# Fitting a minibinder to a flavodoxin-like domain

How do you grip a surface made largely of loops? This site on a flavodoxin-like domain-containing protein mixes exposed backbone, small polar side chains and acids with scattered nonpolar groups. A binder has to cover the greasy parts while making up for the water it strips from the polar ones.

The target sequence: MSNLEIIIGSQMGSAEYVAEQLAEDLESRSVSCNLHEQPDLSECTGDTWLIVTSTYGAGDYPENLLPFISQLQAKSDMSHIKFAVVGIGDSSYDTYNYAAINGAKLLTDKGAKPLLPTLTIDVLDEALPEDTALEWLPELSEILKAS

The starting binder, a 91-residue minibinder: MIELIKEFLELIDNPNSTAEELGEALDKLEKEYKKRKGEFSEEKQKKYDKAIFLQKFFVEYVEKNGGKIVLNQESGIVYNDIKKLLERLLQ

Computed backbone of the complex, before any changes:
Amino acid sequence: MSNLEIIIGSQMGSAEYVAEQLAEDLESRSVSCNLHEQPDLSECTGDTWLIVTSTYGAGDYPENLLPFISQLQAKSDMSHIKFAVVGIGDSSYDTYNYAAINGAKLLTDKGAKPLLPTLTIDVLDEALPEDTALEWLPELSEILKAS
Amino acid sequence: MIELIKEFLELIDNPNSTAEELGEALDKLEKEYKKRKGEFSEEKQKKYDKAIFLQKFFVEYVEKNGGKIVLNQESGIVYNDIKKLLERLLQ
């Protein structure tokens, strides 16, 4: 089985930490993961992607993700890609989780197949973001095993 | 550990705190944690590990942002995450 490509959009560590916790859990379930902290599309060679990203500024992608997004925008067809997205945001902002939402839309507009609805995590919730993500992860893990 | 946690919490909520003050408080917290790590449950260790990880990013952010704490969408996410973790460690 090819590696799950975990694509991280993180400037201040929150999405990076969540991605690392998800990778650890997936590895314990025999799903091999590649973590991309400075994502480069040419290095994301597997067909199954997990994007974990926070939202910057007024709804922008984090700076480390911008080169990857630019590469992706230049592609005409991504129909071979299956993906899921986890977003970490703050619901007090009008642009809550826009990076996750817009990233998912960019991929689906190019023909990629979402494996699950985008998970949007609110840092204002009582639960720690990684706990929310880990509770969701079994749904993804089952889909990956059926593939 | 309680006093070191409270020190950082006071600094992060003070708009006049400098990156140097935050970094020194983090340094003291990290050093004491490393010395006492085995005394804590695995659950507490994970919380300490995450908190210290995020605090390092936050201190770097303050340095890059002219030495001031400025909360925006992304720094606010990390700020809230750090506070939640540290407050749970006080309980």

The binder meets the site mainly through its third and fourth helices. Every structure and outcome here is computed, not measured. Each step edits the best design so far, called the incumbent, and is compared with it.

## Step 1: G76S

Does G76S make the binder stickier in the predictions? Yes, much stickier. The binder's G76, in helix 4, has no consistent contact with the target. Serine adds a small hydroxyl-bearing side chain that hydrogen-bonds to the target's D90 and rests against its Y93. Further along, the binder's D81 gains a hydrogen bond to target S14.

The gain plausibly comes from giving an acid a partner while adding very little bulk. G76S is carried forward.

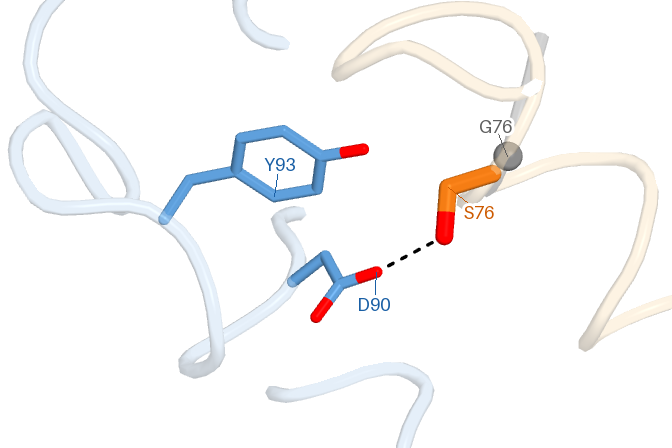
G76S is shown with target D90 and Y93, with the old residue in gray, the new one in orange and the target's residues in blue. Dashes in these pictures mark polar contacts in a single prediction; the description keeps to bonds found in a majority of the models.

## Step 2: Q73E

Which way does Q73E shift predicted affinity? Neither way, to any clear degree. The binder's Q73, early in helix 4, lies against target T55 and Y93 and hydrogen-bonds to T95 and the G57 backbone. Glutamate has nearly the same shape and keeps most of this, trading the bond to G57 for one to the target's G59 backbone. The exchange seems even, and the incumbent stays.

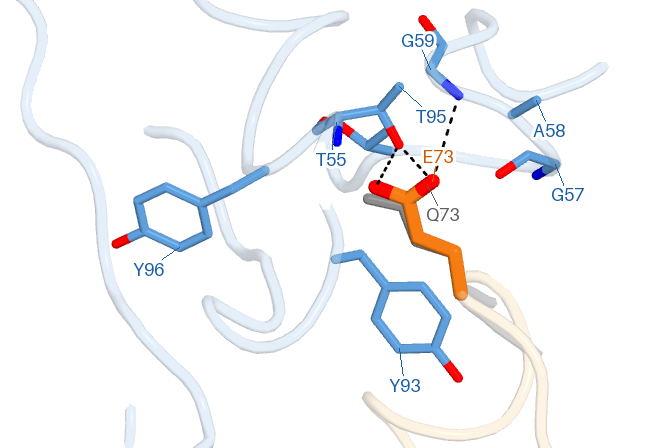
Q73E is shown near target T55, G57, G59, Y93 and T95.

## Step 3: Q73I, E74D and R88Q

Are Q73I, E74D and R88Q tolerated without loss of predicted affinity? Yes, it is about unchanged. All three sit in helix 4. Isoleucine gives up glutamine's side-chain hydrogen bonds but lies against target T55, Y56, G57 and Y93. The shorter D74 keeps target Y56 and a bond to the G57 backbone, while letting go of M12. Q88 stays against target L128 but loses arginine's salt bridge to D131 and bond to the E126 backbone.

Gains and losses may be cancelling. None of the edits is kept.

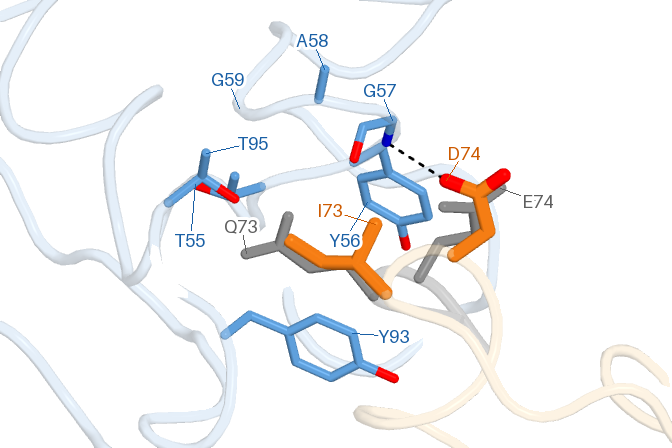
Q73I and E74D are shown near target T55, Y56, G57, Y93 and T95.

## Step 4: L54Q

Does L54Q help or hurt predicted binding? It hurts. The binder's L54, in helix 3, covers target G13, where the lack of a side chain leaves the backbone open. Glutamine instead hydrogen-bonds to target S14. The neighbouring binder residues F53 and F57 lose touch with target E16 and Q11, respectively, and the binder's Q73 rearranges.

A new hydrogen bond apparently does not repay the lost nonpolar fit. Leucine stays.

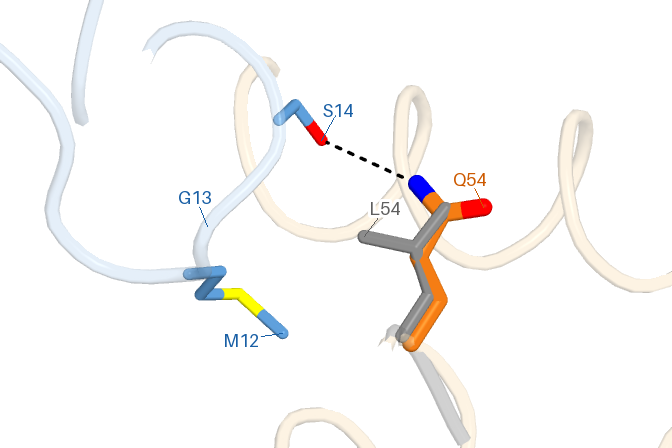
L54Q is shown with target M12, G13 and S14.

## Step 5: F53L, D81A and R88I

Do F53L, D81A and R88I make the binder less effective in the predictions? Yes, far less. The binder's F53 lies across target G13 and E16, whereas leucine finds no lasting contact. Alanine at 81 removes a possible repulsion from target E130, but also the bond to S14 and the contact with P129. I88 keeps target L128 and drops arginine's polar links.

Since arginine's removal is tolerated in step 3, suspicion leans toward positions 53 and 81, though no edit is isolated. The incumbent stands.

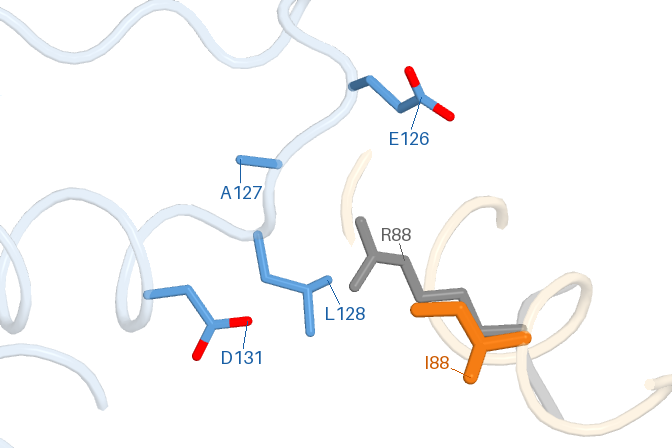
R88I is shown with target E126, A127, L128 and D131.

## Step 6: K47H, K50E and F53T

Would a variant with K47H, K50E and F53T be expected to bind better or worse than the incumbent? Much worse. All three lie in helix 3. Position 47 only grazes target L128, with either residue. The binder's K50 forms a salt bridge with target E130, and glutamate replaces that attraction with a like charge. T53 merely brushes target Y17, leaving the ring's contacts with G13 and E16 unmade.

Charge reversal and lost coverage could both contribute. The edits are dropped.

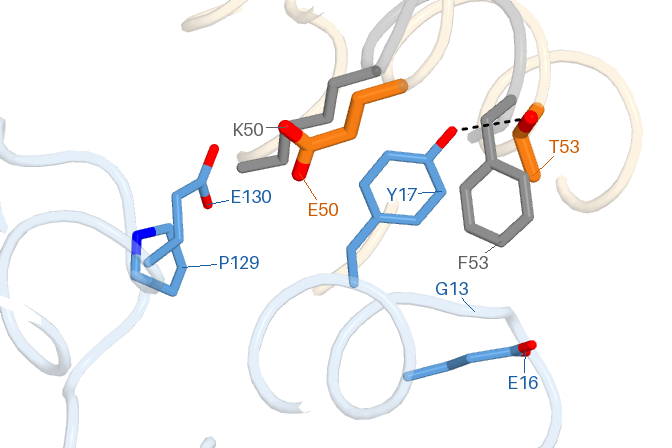
K50E and F53T are shown with target G13, E16, Y17, P129 and E130.

## Step 7: F57M, Q73L and I77A

Do F57M, Q73L and I77A give a stickier binder in the predictions? No, a far less sticky one. The binder's F57 spans target Q11, M12 and G13, while methionine reaches only M12. L73 remains against target T55 and Y93 without glutamine's hydrogen bonds. A77 touches target V123 but no longer reaches I88 and G89 on the strand.

Both helices lose contact at once, so the blame cannot be divided. The incumbent remains.

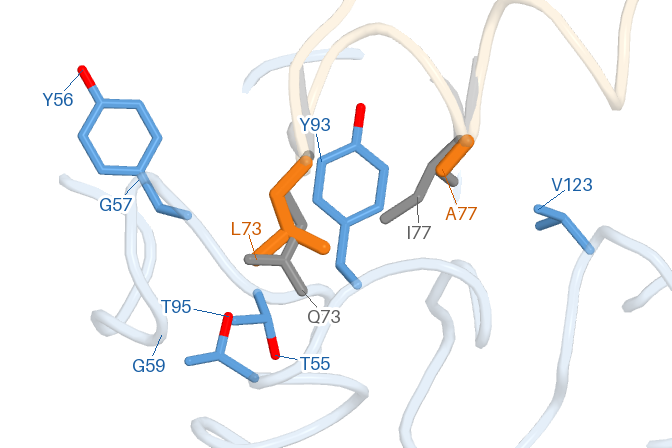
Q73L and I77A are shown near target T55, G57, Y93, T95 and V123.

## Step 8: Y61I

In which direction does Y61I move predicted affinity? Downward. The binder's Y61, in helix 3, sets its ring against target M12, and aromatic faces pair well with methionine's polarizable sulfur. Isoleucine makes no stable target contact, and the binder's S75 loses M12 too. Isoleucine is greasy enough, so the problem is probably reach or shape. Tyrosine is retained.

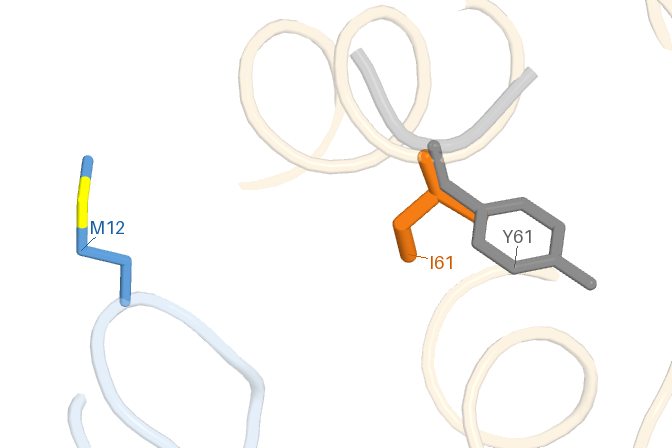
Y61I is shown with target M12.

## Step 9: Q73E, I77V and D81E

Can the binder take Q73E, I77V and D81E without losing predicted affinity? Yes, and it even improves. Where Q73 bonds to the target's G57 backbone, E73 bonds to the backbone of D90 and N97. It keeps T55, Y93 and T95 and adds contact with G89 and Y96. The smaller V77 retains target I88 and G89 and adds V123. E81 preserves aspartate's contacts with target S14 and P129, still close to the like-charged E130. The binder's E74 also gains a bond to the target's Q11 backbone, while its R88 leaves L128.

Q73E alone is neutral in step 2, so the benefit appears to need one or both companion edits. Perhaps they let helix 4 settle where backbone NH groups can better satisfy its carboxylates. All three enter the new incumbent.

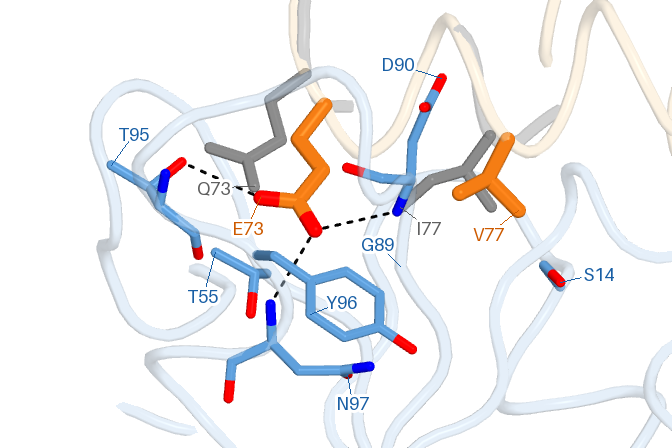
Q73E and I77V are shown near target T55, G89, D90, T95, Y96 and N97.

## Step 10: L85F

Is L85F predicted to help or hurt? It hurts badly. The binder's L85, late in helix 4, makes a nonpolar contact with target L128. With phenylalanine, the binder cannot be placed reliably on the target, so there are no trustworthy new contacts to explain the result. The larger, rigid ring may simply not fit. Leucine is kept.

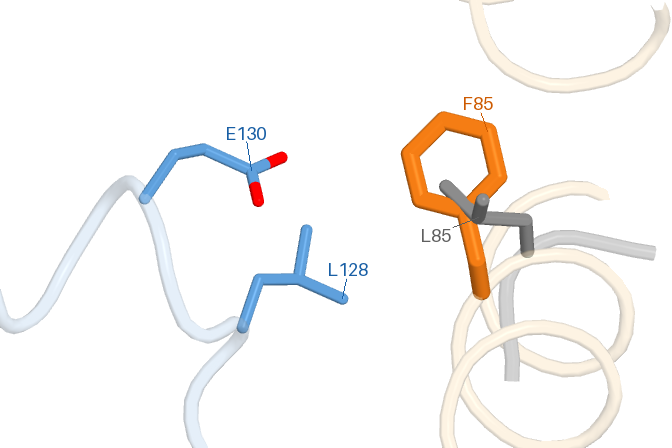
L85F is shown with target L128 and E130.

## Step 11: K50L, E74V and K84F

Do K50L, E74V and K84F leave the binder less effective in the predictions? Yes, less effective, and it adopts a different pose. In the incumbent, K50 pairs with target E130, E74 bonds to target S54 and the Q11 and M12 backbone, and K84 bonds to the target's V123 and D125 backbone. The replacements land elsewhere on the target: L50 by E139, V74 by Y98 and I101, and F84 by K113 and P114.

Polar contacts need specific partners, so together they probably help fix the binder's position. These edits are discarded.

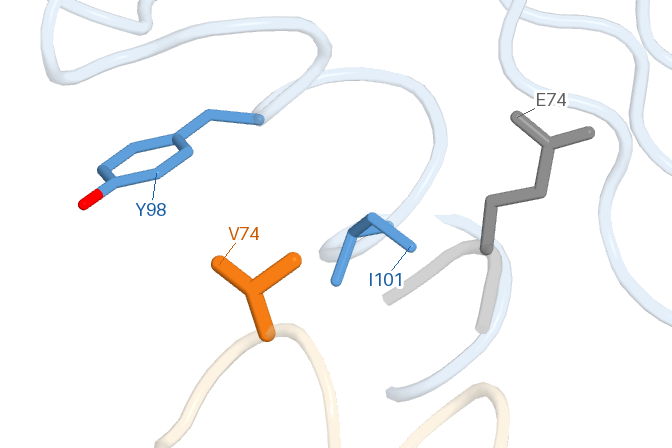
E74V is shown with target Y98 and I101, with the old binder overlaid on the new pose.

## Step 12: E73H, S76I and R88M

Should a binder with E73H, S76I and R88M be expected to do better or worse? Far worse. H73 bonds to the target's G57 backbone and touches Y93, but abandons glutamate's bonds to D90, T95 and N97. I76 still meets target Y93, yet has no hydroxyl to offer D90. M88 swaps arginine's salt bridge with target E126 for contact with L128.

Losing the polar network around target D90 is a plausible cause, although the edits are not separated. The incumbent holds.

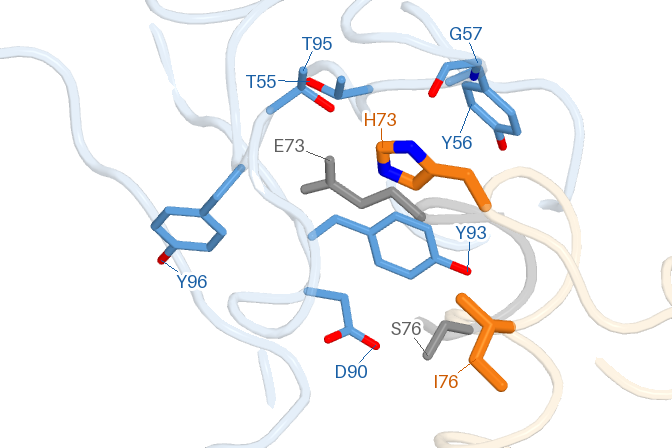
E73H and S76I are shown near target G57, D90, Y93, T95 and N97.

## Step 13: N72W, E74Q and K84N

Are N72W, E74Q and K84N predicted to make the binder stickier? No, much less sticky. The binder's N72, in the loop before helix 4, touches target G57 and bonds through its own backbone to Y93, whereas tryptophan only skims Y93. Q74 stays beside target Q11, M12 and Y56 but loses glutamate's hydrogen bonds. N84, shorter and uncharged, loses lysine's bonds to the target's V123 and D125 backbone.

The contacts suggest that being polar is not enough, and that charge and reach also count. Nothing is carried forward.

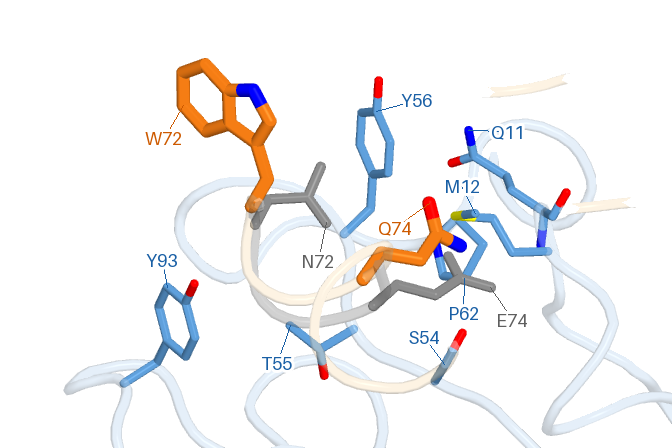
E74Q and N72W are shown near target Q11, M12, S54, Y56 and Y93.

## Step 14: Y61W

Which way does predicted affinity go with Y61W? It stays about level. Like tyrosine, tryptophan lies against target M12, and it adds a hydrogen bond to target Y56 with no evident benefit. Taken with step 8, this suggests that what matters is a ring that reaches the methionine. The incumbent keeps Y61.

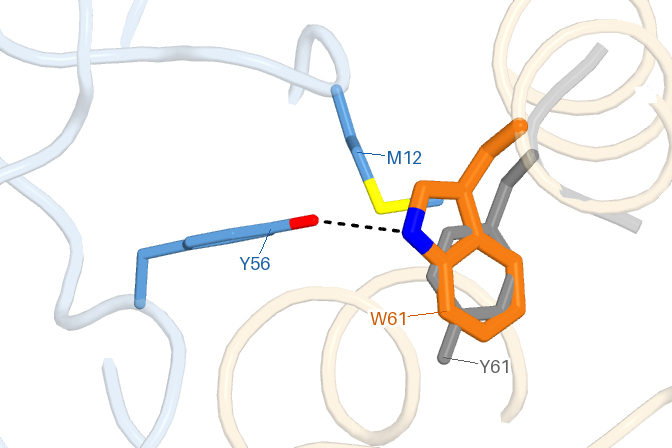
Y61W is shown with target M12 and Y56.

## Step 15: K50R, E73K and E74M

Are K50R, E73K and E74M tolerated without loss of predicted affinity? No, the loss is large. R50 preserves lysine's salt bridge to target E130 and adds a bond to S14. K73, however, retains only target Y93 from glutamate's broad set of partners. M74 remains near target Q11, M12 and Y56 without glutamate's hydrogen bonds.

Neither lysine nor methionine can replace a carboxylate as a partner for backbone NH groups, which makes these the likelier culprits. The incumbent is unchanged.

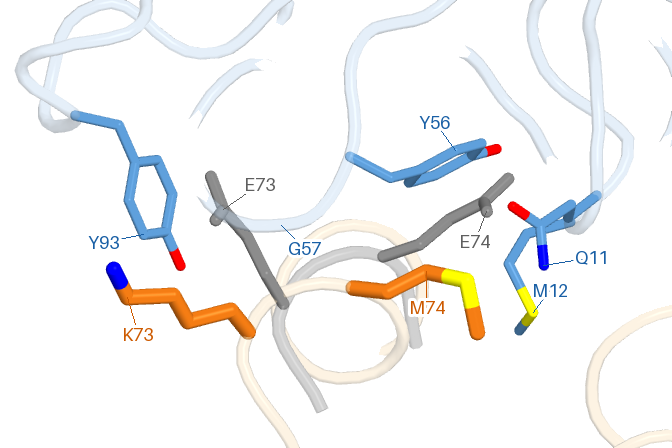
E74M and E73K are shown with target Q11, M12, Y56, G57 and Y93, with the old binder overlaid on the new pose.

## Step 16: E73Y

Does E73Y help or hurt in the predictions? It hurts greatly. Tyrosine keeps contact with target T55, G89, Y93 and Y96 and bonds to the N97 backbone, but loses glutamate's bonds to T95 and the D90 backbone. Next door, the binder's E74 loses its bonds to the target's Q11 and M12 backbone.

Isoleucine is tolerated here among the edits of step 3, so the ring's bulk, disturbing its neighbours, may matter as much as the missing charge. Glutamate stays.

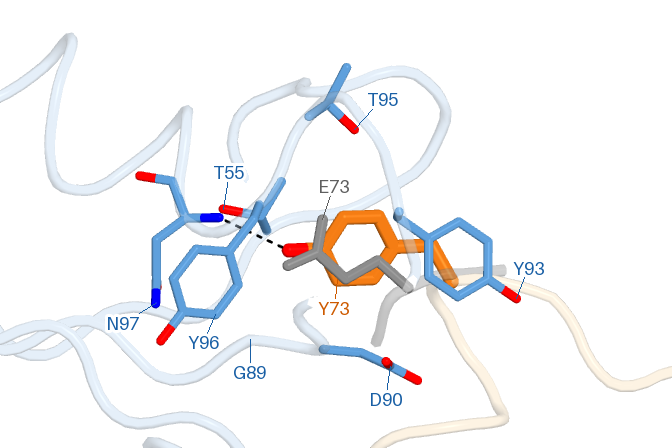
E73Y is shown with target T55, G89, D90, Y93, T95, Y96 and N97.

## What this target wants from a binder

The best design overall comes from step 9. It carries Q73E, G76S, I77V and D81E, and is predicted to bind far better than the start, with a confidently modelled interface.

The final sequence: MIELIKEFLELIDNPNSTAEELGEALDKLEKEYKKRKGEFSEEKQKKYDKAIFLQKFFVEYVEKNGGKIVLNEESSVVYNEIKKLLERLLQ

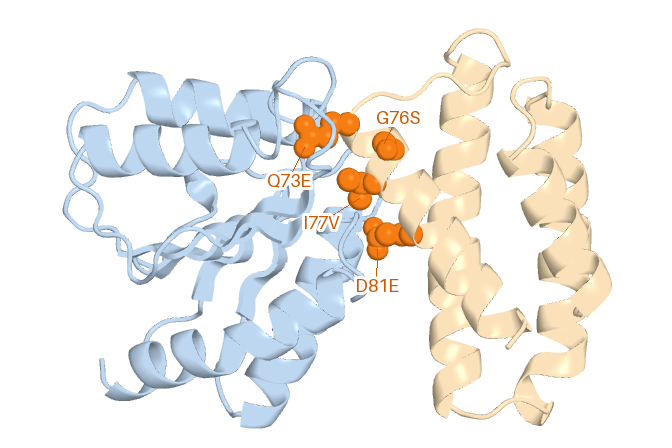
The whole final complex is shown with the target in pale blue, the binder in pale orange and the side chains that differ from the start as orange spheres.

At the start of binder helix 4, the predictions favor a close polar fit. Serine at 76, bonding to target D90, is the clearest single gain. Glutamates at 73 and 74 engage the target's loop backbone, with E73 paying off alongside V77 and E81. Further along, the favored design has L85 against target L128 and K84 reaching backbone carbonyls, while position 88 appears more forgiving.

On binder helix 3, the predictions favor nonpolar cover for target M12 and G13: leucine at 54 and an aromatic ring at 61. Evidence from combined edits also supports keeping F53, F57 and a positive charge at 50, facing target E130.

The predictions argue against bulky rings at binder positions 73 and 85, glutamine at 54, isoleucine at 61, and stripping away several polar anchors together. An added hydrogen bond is worth judging by the contacts it displaces.